Antibody substitutions against a DUF6884 domain-containing protein

The target is a DUF6884 domain-containing protein, possibly a single domain of it: MEIGLVSCTKSKRDAAASPRDLYDESAFFRKAREYAETHHDDWYILSAKHGLLDPDGPPIDPYDDTLSGAPVARKRDWAQHVATQLQEEHILDDAERLVFHAGRDYYDELIPILTDIDATITTDTPTDGLQFGETLAWYNEQL

The starting antibody Fv, numbered sequentially along each chain: VH: EVTLKESGPALVKPTQTLTLTCTFSGFSASGILFKVGWIRQPPGKALEWLANIWSEDIKVYNPSLKNRLTISKDTSKNQVVLTMTNMDPVDTATYYCARLGSRQRIVWGQGTMVTVSS VL: DIQMTQSPSSLSASVGDRVTITCLASEDISNRLAWYQQKPGKAPKLLIYAASVLKSGVPSRFSGSGSGTDYTLTISSLQPEDFATYYCQQSRNLPLTFGGGTKVEIK

Modelled complex:
Amino acid sequence: MEIGLVSCTKSKRDAAASPRDLYDESAFFRKAREYAETHHDDWYILSAKHGLLDPDGPPIDPYDDTLSGAPVARKRDWAQHVATQLQEEHILDDAERLVFHAGRDYYDELIPILTDIDATITTDTPTDGLQFGETLAWYNEQL
Amino acid sequence: EVTLKESGPALVKPTQTLTLTCTFSGFSASGILFKVGWIRQPPGKALEWLANIWSEDIKVYNPSLKNRLTISKDTSKNQVVLTMTNMDPVDTATYYCARLGSRQRIVWGQGTMVTVSS
Amino acid sequence: DIQMTQSPSSLSASVGDRVTITCLASEDISNRLAWYQQKPGKAPKLLIYAASVLKSGVPSRFSGSGSGTDYTLTISSLQPEDFATYYCQQSRNLPLTFGGGTKVEIK
Repeated sequence: MEIGLVSCTKSKRDAAASPRDLYDESAFFRKAREYAETHHDDWYILSAKHGLLDPDGPPIDPYDDTLSGAPVARKRDWAQHVATQLQEEHILDDAERLVFHAGRDYYDELIPILTDIDATITTDTPTDGLQFGETLAWYNEQL
Repeated sequence: EVTLKESGPALVKPTQTLTLTCTFSGFSASGILFKVGWIRQPPGKALEWLANIWSEDIKVYNPSLKNRLTISKDTSKNQVVLTMTNMDPVDTATYYCARLGSRQRIVWGQGTMVTVSS
Repeated sequence: DIQMTQSPSSLSASVGDRVTITCLASEDISNRLAWYQQKPGKAPKLLIYAASVLKSGVPSRFSGSGSGTDYTLTISSLQPEDFATYYCQQSRNLPLTFGGGTKVEIK
């Protein structure tokens, strides 16, 4: 299976919403969500506060937690938590490819942990090295 | 592999309370993807959603039946329980437990037929 | 509540026929639609999810199409094992709602 992983964003709705809708004010999130829903078998949200989220899960409150600019130790602890969630939910059991729609703050510590768990899973970061505007343009060409 | 099995009485008298238990395996009652629901089908009629329960005991009920329904889970037993009060012959149906997966991928139990009659 | 109107309610067809079943949502459901096959005495079986994605193991003669409010299930060449009742289901909003079903019978 090919699995999309889409990071949360700073822009959030003012009230509780489903995880897929909470970040709907972000152009990045809306484009990444659309890409994932049309290209991947499943997709999940990487939340700085909650770890792994089901896009169709129950409403959650807006929050300010972020991994942007966080110490490496915090990002690593967060990444271990997410990797544990992926294992416990059996998401990795059938995964062949993980596609990260996220910045380096979310995947830099996570990808090595996942590779150590199962070296047969490939990981992709299709917007790596792109600036914000280039990222949106990339999605526009894919959509 | 995900499996769900319904258990409960096959026959209930009018006005009695129905209690159905769903025993499941292949996923955790405490997991972040936990989402289980109940759906019924009267003989020869369409499917009708009854209730969902998520992780952290978040619950949603069909508005037309909400005053009669209670859904709960027992994490230690991997069970979800549906209670329906004041049963009537029109409530005769097959009752399904289901795991409500992402992207509409529902895994159904076998169903249990419940007949409501004197 | 999102109402799902399914048509026809029943049809008669021969083996080899192309069968088309439609499902109309009362508002946009953004492809959050599934198709199920149900045989008498059995639980529904998932055929198609996300409006057009065929579940693994389902024969390629089944296909789903549509967007917005209008969705279609097509069986390109009906087989004997396809005589069943078919349901659509939306998951855009709660409550989850189902179409009324389409019974496909042998002519």

All structures and binding effects here are computed, not measured, and may be mistaken.

The first variant puts asparagine in place of heavy-chain Arg105 in CDR-H3, and predicted affinity decreases. A long, positive side chain becomes short and neutral, but neither antibody can be placed reliably on the target, so contacts cannot explain the loss. The starting design remains the running best.

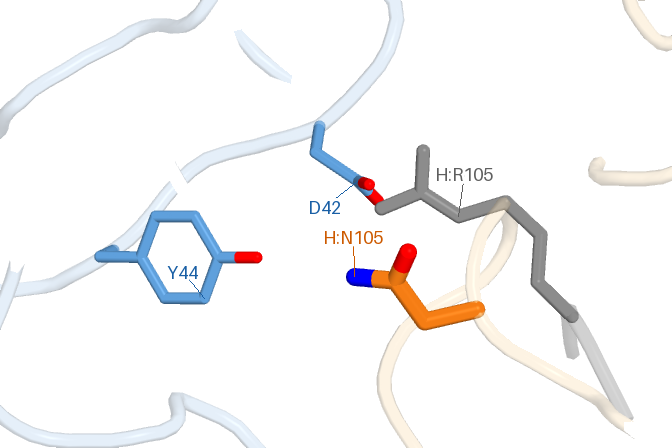
Asparagine (orange) in place of heavy-chain Arg105 (gray) near target Asp42 and Tyr44 (blue), with the old binder laid onto the new pose. Dashes in these pictures mark polar contacts in a single prediction; only those that persist from model to model count as bonds in the text.

With valine in place of heavy-chain Ile58 in CDR-H2, the modelled interaction gets stronger. A credible pose emerges, with valine against Pro58 in a target loop. Valine keeps isoleucine's branching with one carbon fewer, which may fit better beside the proline ring. This becomes the running best.

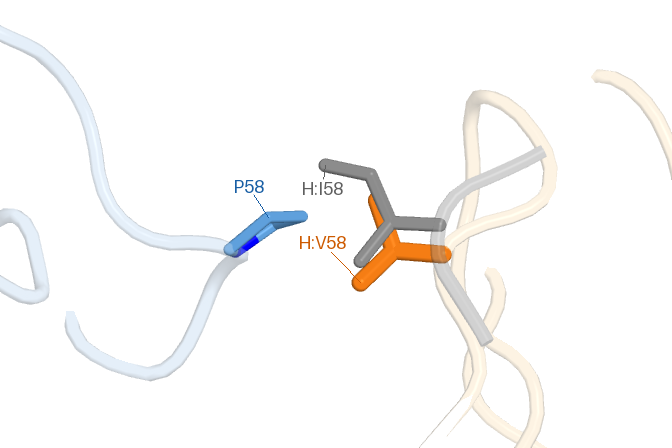
Valine in place of heavy-chain Ile58, with target Pro58.

Methionine in place of heavy-chain Ile32 in CDR-H1 is predicted to destabilize the complex greatly. Isoleucine rests against target Leu52 and Glu89 and hydrogen-bonds to Glu89 through its backbone; with methionine, the pose becomes uncertain. The site may prefer a compact side chain to a long, flexible one. Isoleucine stays.

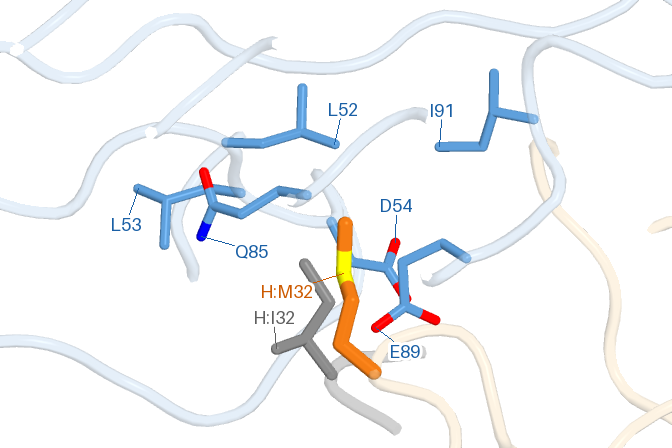
Methionine in place of heavy-chain Ile32, with target Leu52, Gln85 and Glu89.

Glutamine in place of heavy-chain Lys35 in CDR-H1 makes predicted affinity much higher. Both residues hydrogen-bond to the backbone of target Asp56, so that bond does not require a charge. Elsewhere, light-chain Arg32 gains a salt bridge to target Asp21, suggesting that part of the benefit comes from a change in how the antibody sits. The substitution joins the running best.

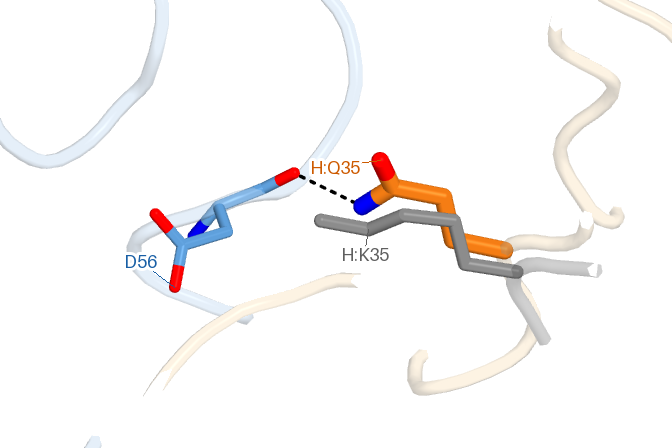
Glutamine in place of heavy-chain Lys35, with target Asp56.

Isoleucine in place of light-chain Val53 in CDR-L2 leaves predicted affinity about the same. Valine only grazes Glu37 and Thr38 on a target helix, while isoleucine makes fuller contact with Glu37. Extra hydrocarbon against a charged residue apparently adds little, and valine is retained.

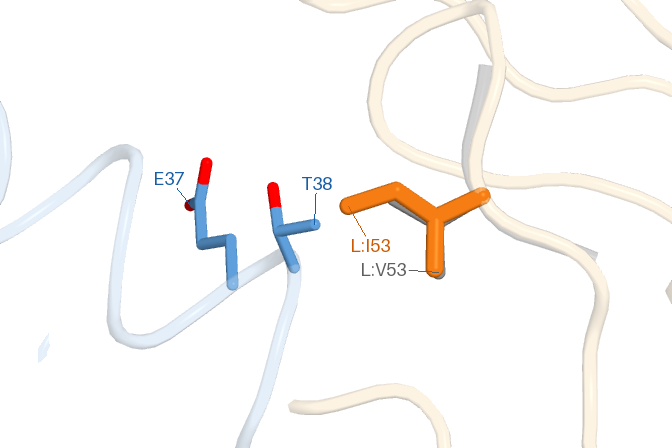
Isoleucine in place of light-chain Val53, with target Glu37 and Thr38.

For glutamine in place of light-chain Val53, the predicted effect is roughly neutral. Valine's faint contacts with target Glu37 and Thr38 fall away, and glutamine finds no lasting partner. This position seems peripheral, and the running best is unchanged.

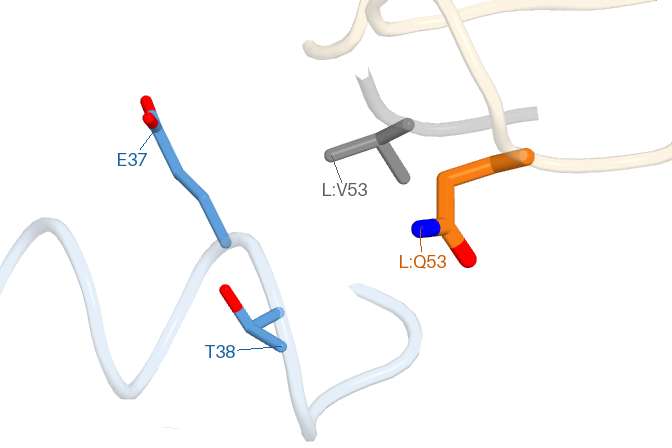
Glutamine in place of light-chain Val53, with target Glu37 and Thr38.

The next variant has asparagine in place of Gly31, phenylalanine in place of Ile32 and lysine in place of Arg103, all heavy-chain positions, and the modelled interaction gets much weaker. Previously, Gly31 brushes target Glu89, Ile32 meets target Leu52 and Glu89, and Arg103 in CDR-H3 lies against target Glu37, Asp42 and Trp43. The variant has no dependable pose. Added bulk in CDR-H1 or loss of arginine's broad, flat end could be responsible, but the effects cannot be separated. None is kept.

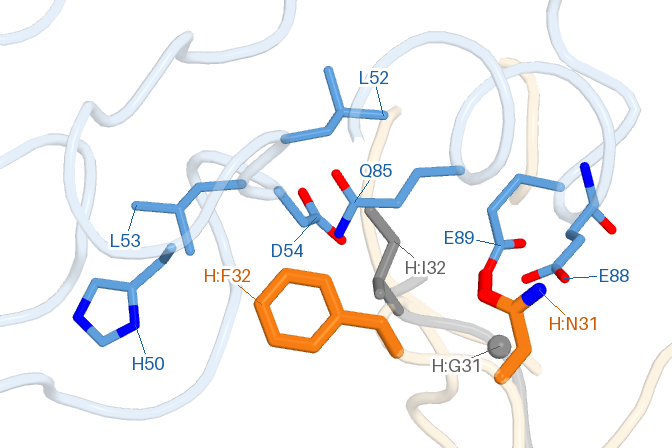
Phenylalanine and asparagine in place of heavy-chain Ile32 and Gly31, with target Leu52, Gln85 and Glu89.

With phenylalanine in place of heavy-chain Leu33 in CDR-H1, predicted affinity decreases sharply. Leucine sits against target Tyr44, Asp54 and Glu89. Phenylalanine keeps those neighbours and also reaches target Leu52, Leu53 and Ile91, so the contacts alone do not explain the loss. The rigid ring may be too large to settle comfortably here. Leucine stays.

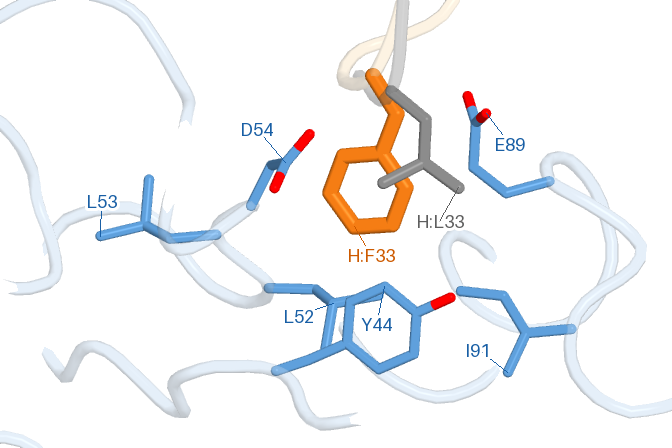
Phenylalanine in place of heavy-chain Leu33, with target Tyr44, Leu52, Leu53, Asp54, Glu89 and Ile91.

Combining isoleucine in place of heavy-chain Gly101, lysine in place of light-chain Arg32 and leucine in place of light-chain Arg92 has a strongly negative predicted effect. In the running best, Gly101 skims target Asp56, Arg32 forms salt bridges with target Asp21 and Asp56, and Arg92 does so with target Asp21 and Asp24. The variant's placement is uncertain. Leucine cannot form salt bridges, lysine offers a different bonding geometry, and isoleucine may crowd CDR-H3, so any of them could contribute. All are dropped.

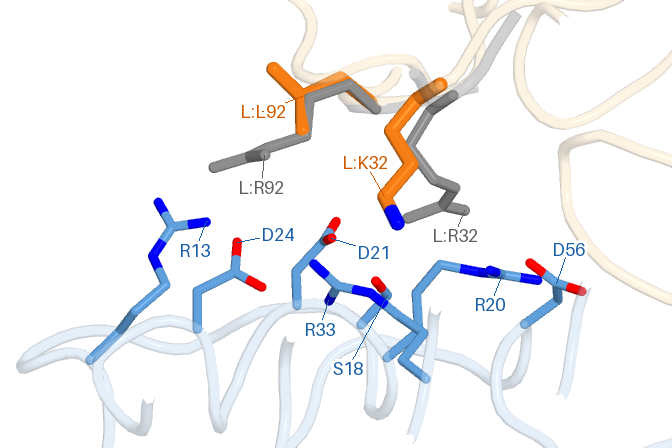
Lysine and leucine in place of light-chain Arg32 and Arg92, laid onto the earlier pose, with target Arg20, Asp21, Asp24 and Asp56.

Leucine in place of light-chain Ala50 in CDR-L2 hardly changes the modelled interaction. A marginal contact with target Glu37 becomes firmer, but as at light-chain position 53, more nonpolar surface against this glutamate seems to bring no benefit. Alanine is retained.

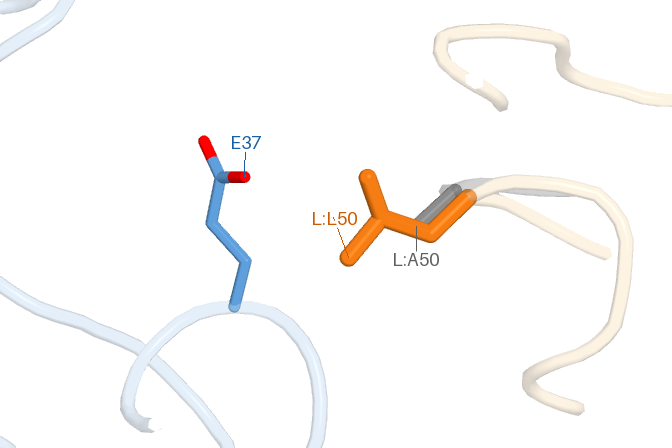
Leucine in place of light-chain Ala50 near target Glu37, with the old binder laid onto the new pose.

With threonine in place of heavy-chain Ser102 in CDR-H3, predicted affinity holds about level. The backbone hydrogen bond to target Asp56 persists, and threonine adds a hydrogen bond to Asp42 on a target strand. The new bond may merely replace one with water. Serine stays.

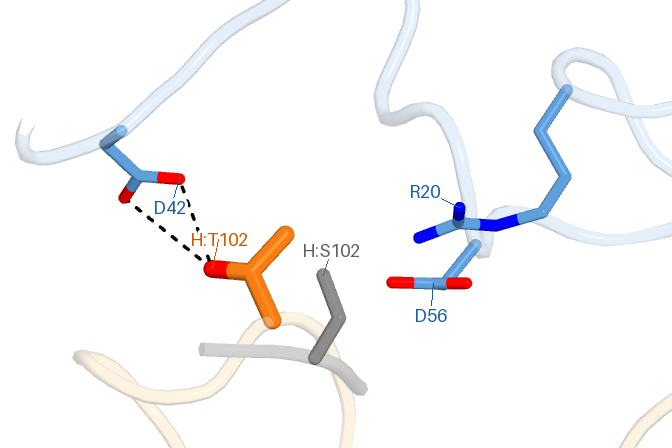
Threonine in place of heavy-chain Ser102, with target Arg20, Asp42 and Asp56.

Tryptophan in place of light-chain Arg92 in CDR-L3 is predicted to destabilize the complex. Salt bridges to target Asp21 and Asp24 give way to a glancing contact with Asp21. Arginine does sit near the like charge of target Arg13, but this single substitution suggests that attraction to the aspartates outweighs that repulsion. The running best keeps arginine.

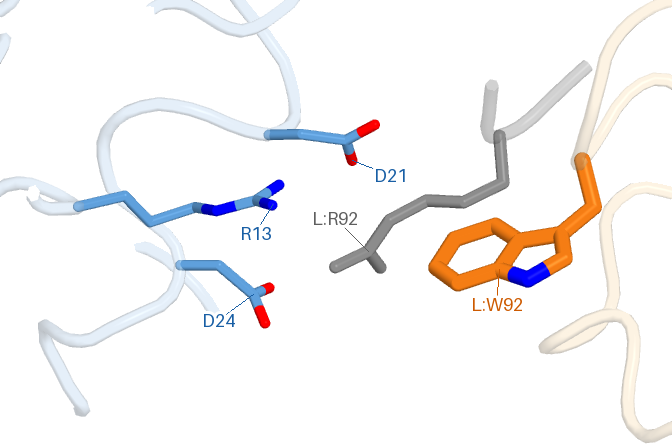
Tryptophan in place of light-chain Arg92, with target Arg13, Asp21 and Asp24.

With the heavy-chain substitutions proline in place of Ile32, glutamine in place of Glu56 and threonine in place of Val58, predicted affinity increases greatly. Proline lies against the target's helical Gln85 and Glu89, giving up isoleucine's contact with target Leu52 and its backbone hydrogen bond to Glu89. Neighbouring heavy-chain Leu33 takes over both, and heavy-chain Ser102 gains contact with target Asp42.

In CDR-H2, glutamine loses glutamate's faint contact with target Pro58, while threonine meets that ring as valine does. Proline may hold CDR-H1 in a favorable shape, and removing a negative charge may help near an acidic surface, but no substitution can be credited alone. All three enter the running best.

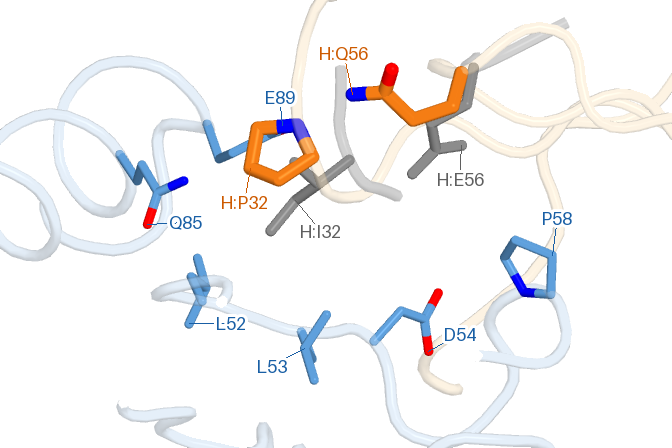
Proline and glutamine in place of heavy-chain Ile32 and Glu56, with target Leu52, Pro58, Gln85 and Glu89.

A variant with isoleucine in place of heavy-chain Thr58, glutamate in place of light-chain Arg32 and asparagine in place of light-chain Ser91 has much lower predicted affinity. Isoleucine still meets target Pro58, and asparagine just reaches target Asp56, where serine has no stable contact. Glutamate escapes arginine's like-charge pairing with target Arg20 and Arg33 and forms a salt bridge to Arg20, but it loses the bridge to target Asp21 and lies near the negative Asp56. That trade may be unfavorable, although isoleucine, already predicted to be poorer than valine here, could share the blame. None is carried forward.

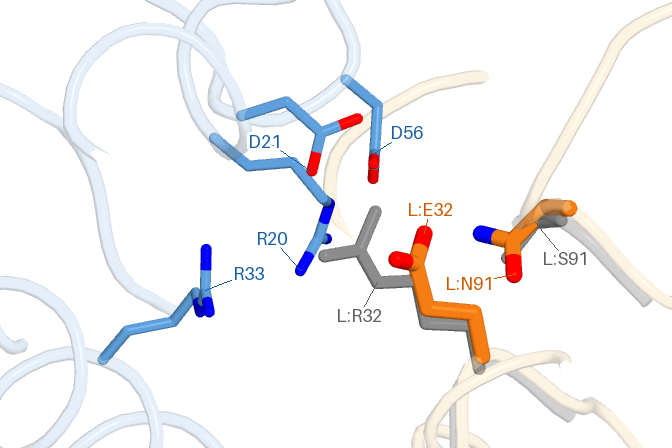
Glutamate and asparagine in place of light-chain Arg32 and Ser91, with target Arg20, Asp21, Arg33 and Asp56.

With tyrosine in place of heavy-chain Pro32, asparagine in place of heavy-chain Thr58 and arginine in place of light-chain framework Tyr49, the modelled interaction gets far weaker. The new tyrosine keeps proline's neighbours and adds hydrogen bonds to target Glu88 and, through its backbone, Glu89. Asparagine stays against target Pro58. Arginine exchanges a slight contact with target Asp41 for a salt bridge to target Asp56, but lies near the positive target Arg20. Heavy-chain Leu33 also loses contact with target Ile91. Disturbed packing and repulsion may outweigh the new bonds, though the cause is not isolated. The running best stands.

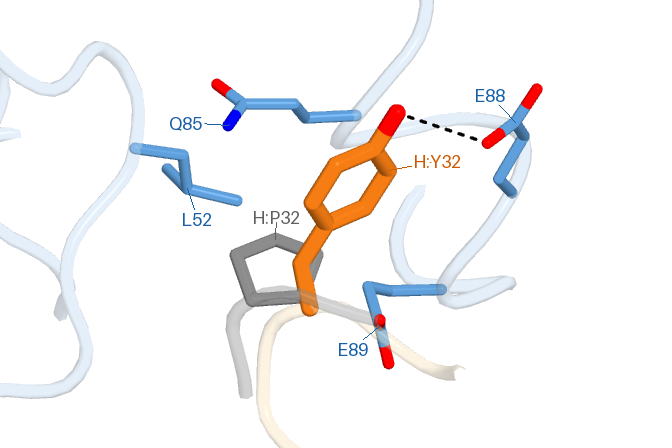
Tyrosine in place of heavy-chain Pro32, with target Leu52, Gln85, Glu88 and Glu89.

Alanine in place of heavy-chain Val60 in CDR-H2 has essentially no predicted effect. Neither residue contacts the target consistently, which probably explains the tolerance. Valine stays.

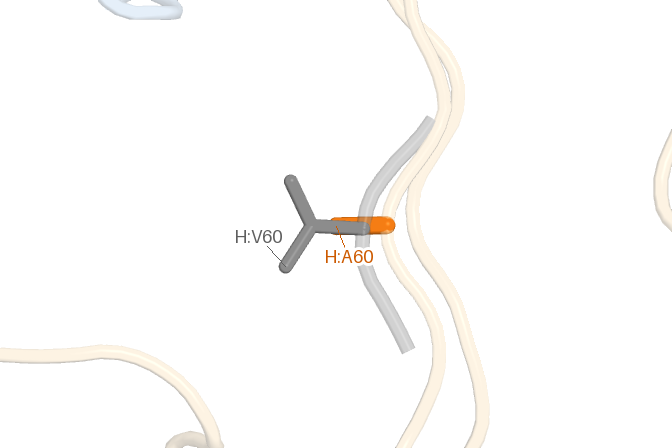
Alanine in place of heavy-chain Val60, with no target residue near enough to draw.

For valine in place of heavy-chain Pro32, predicted affinity is about unchanged. Valine also rests against target Gln85 and Glu89 and adds a backbone hydrogen bond to Glu89. Compactness therefore seems to matter more than proline's ring itself. Proline is retained.

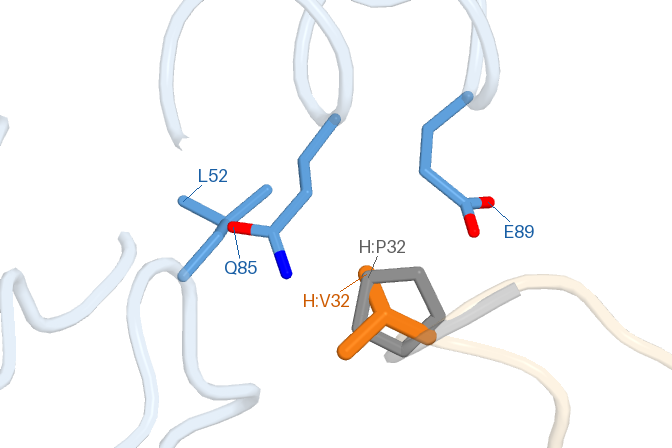
Valine in place of heavy-chain Pro32, with target Leu52, Gln85 and Glu89.

The best design overall carries heavy-chain Pro32, Gln35, Gln56 and Thr58 with the original light chain. Its predicted affinity is far higher than the starting design's, and its interface is modelled with confidence.

Its sequence: VH: EVTLKESGPALVKPTQTLTLTCTFSGFSASGPLFQVGWIRQPPGKALEWLANIWSQDTKVYNPSLKNRLTISKDTSKNQVVLTMTNMDPVDTATYYCARLGSRQRIVWGQGTMVTVSS VL: DIQMTQSPSSLSASVGDRVTITCLASEDISNRLAWYQQKPGKAPKLLIYAASVLKSGVPSRFSGSGSGTDYTLTISSLQPEDFATYYCQQSRNLPLTFGGGTKVEIK

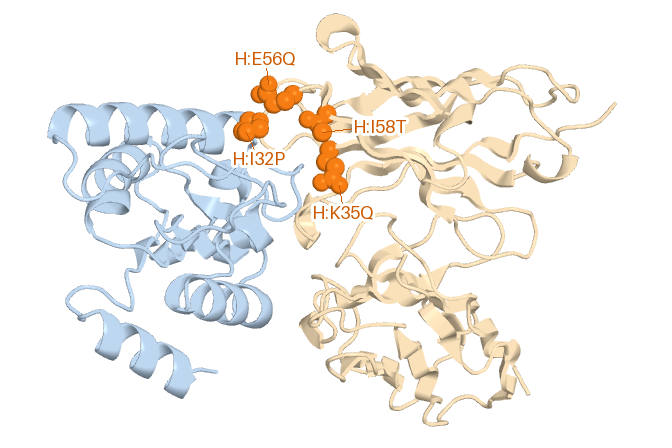
The final complex, with the target pale blue, the binder pale orange and side chains that differ from the start as orange spheres.

The predictions favor a compact residue, proline or valine, at heavy-chain position 32 against target Gln85 and Glu89, followed by Leu33 nestled among target Tyr44, Leu52, Asp54, Glu89 and Ile91. They prefer glutamine to lysine at heavy-chain position 35, and a small branched residue at heavy-chain position 58, which joins heavy-chain Trp54 against target Pro58.

In the modelled CDR-H3, heavy-chain Ser102 and Gln104 lie against target Asp42. Heavy-chain Arg103 forms a salt bridge with target Glu37 and hydrogen-bonds to the nearby backbone, while heavy-chain Arg105 rests on target Tyr44 and pairs with target Glu89. Light-chain Arg32 and Arg92 both pair with target Asp21. The predictions favor keeping these arginines against the acidic surface, though only heavy-chain Arg105 and light-chain Arg92 are tested alone.

They disfavor long or aromatic side chains at heavy-chain positions 32 and 33, most directly methionine at the former and phenylalanine at the latter, and show little to gain from the substitutions tried at light-chain positions 50 and 53 or heavy-chain positions 60 and 102. On this target, they reward a compact fit and preserved charge pairs more than added contacts.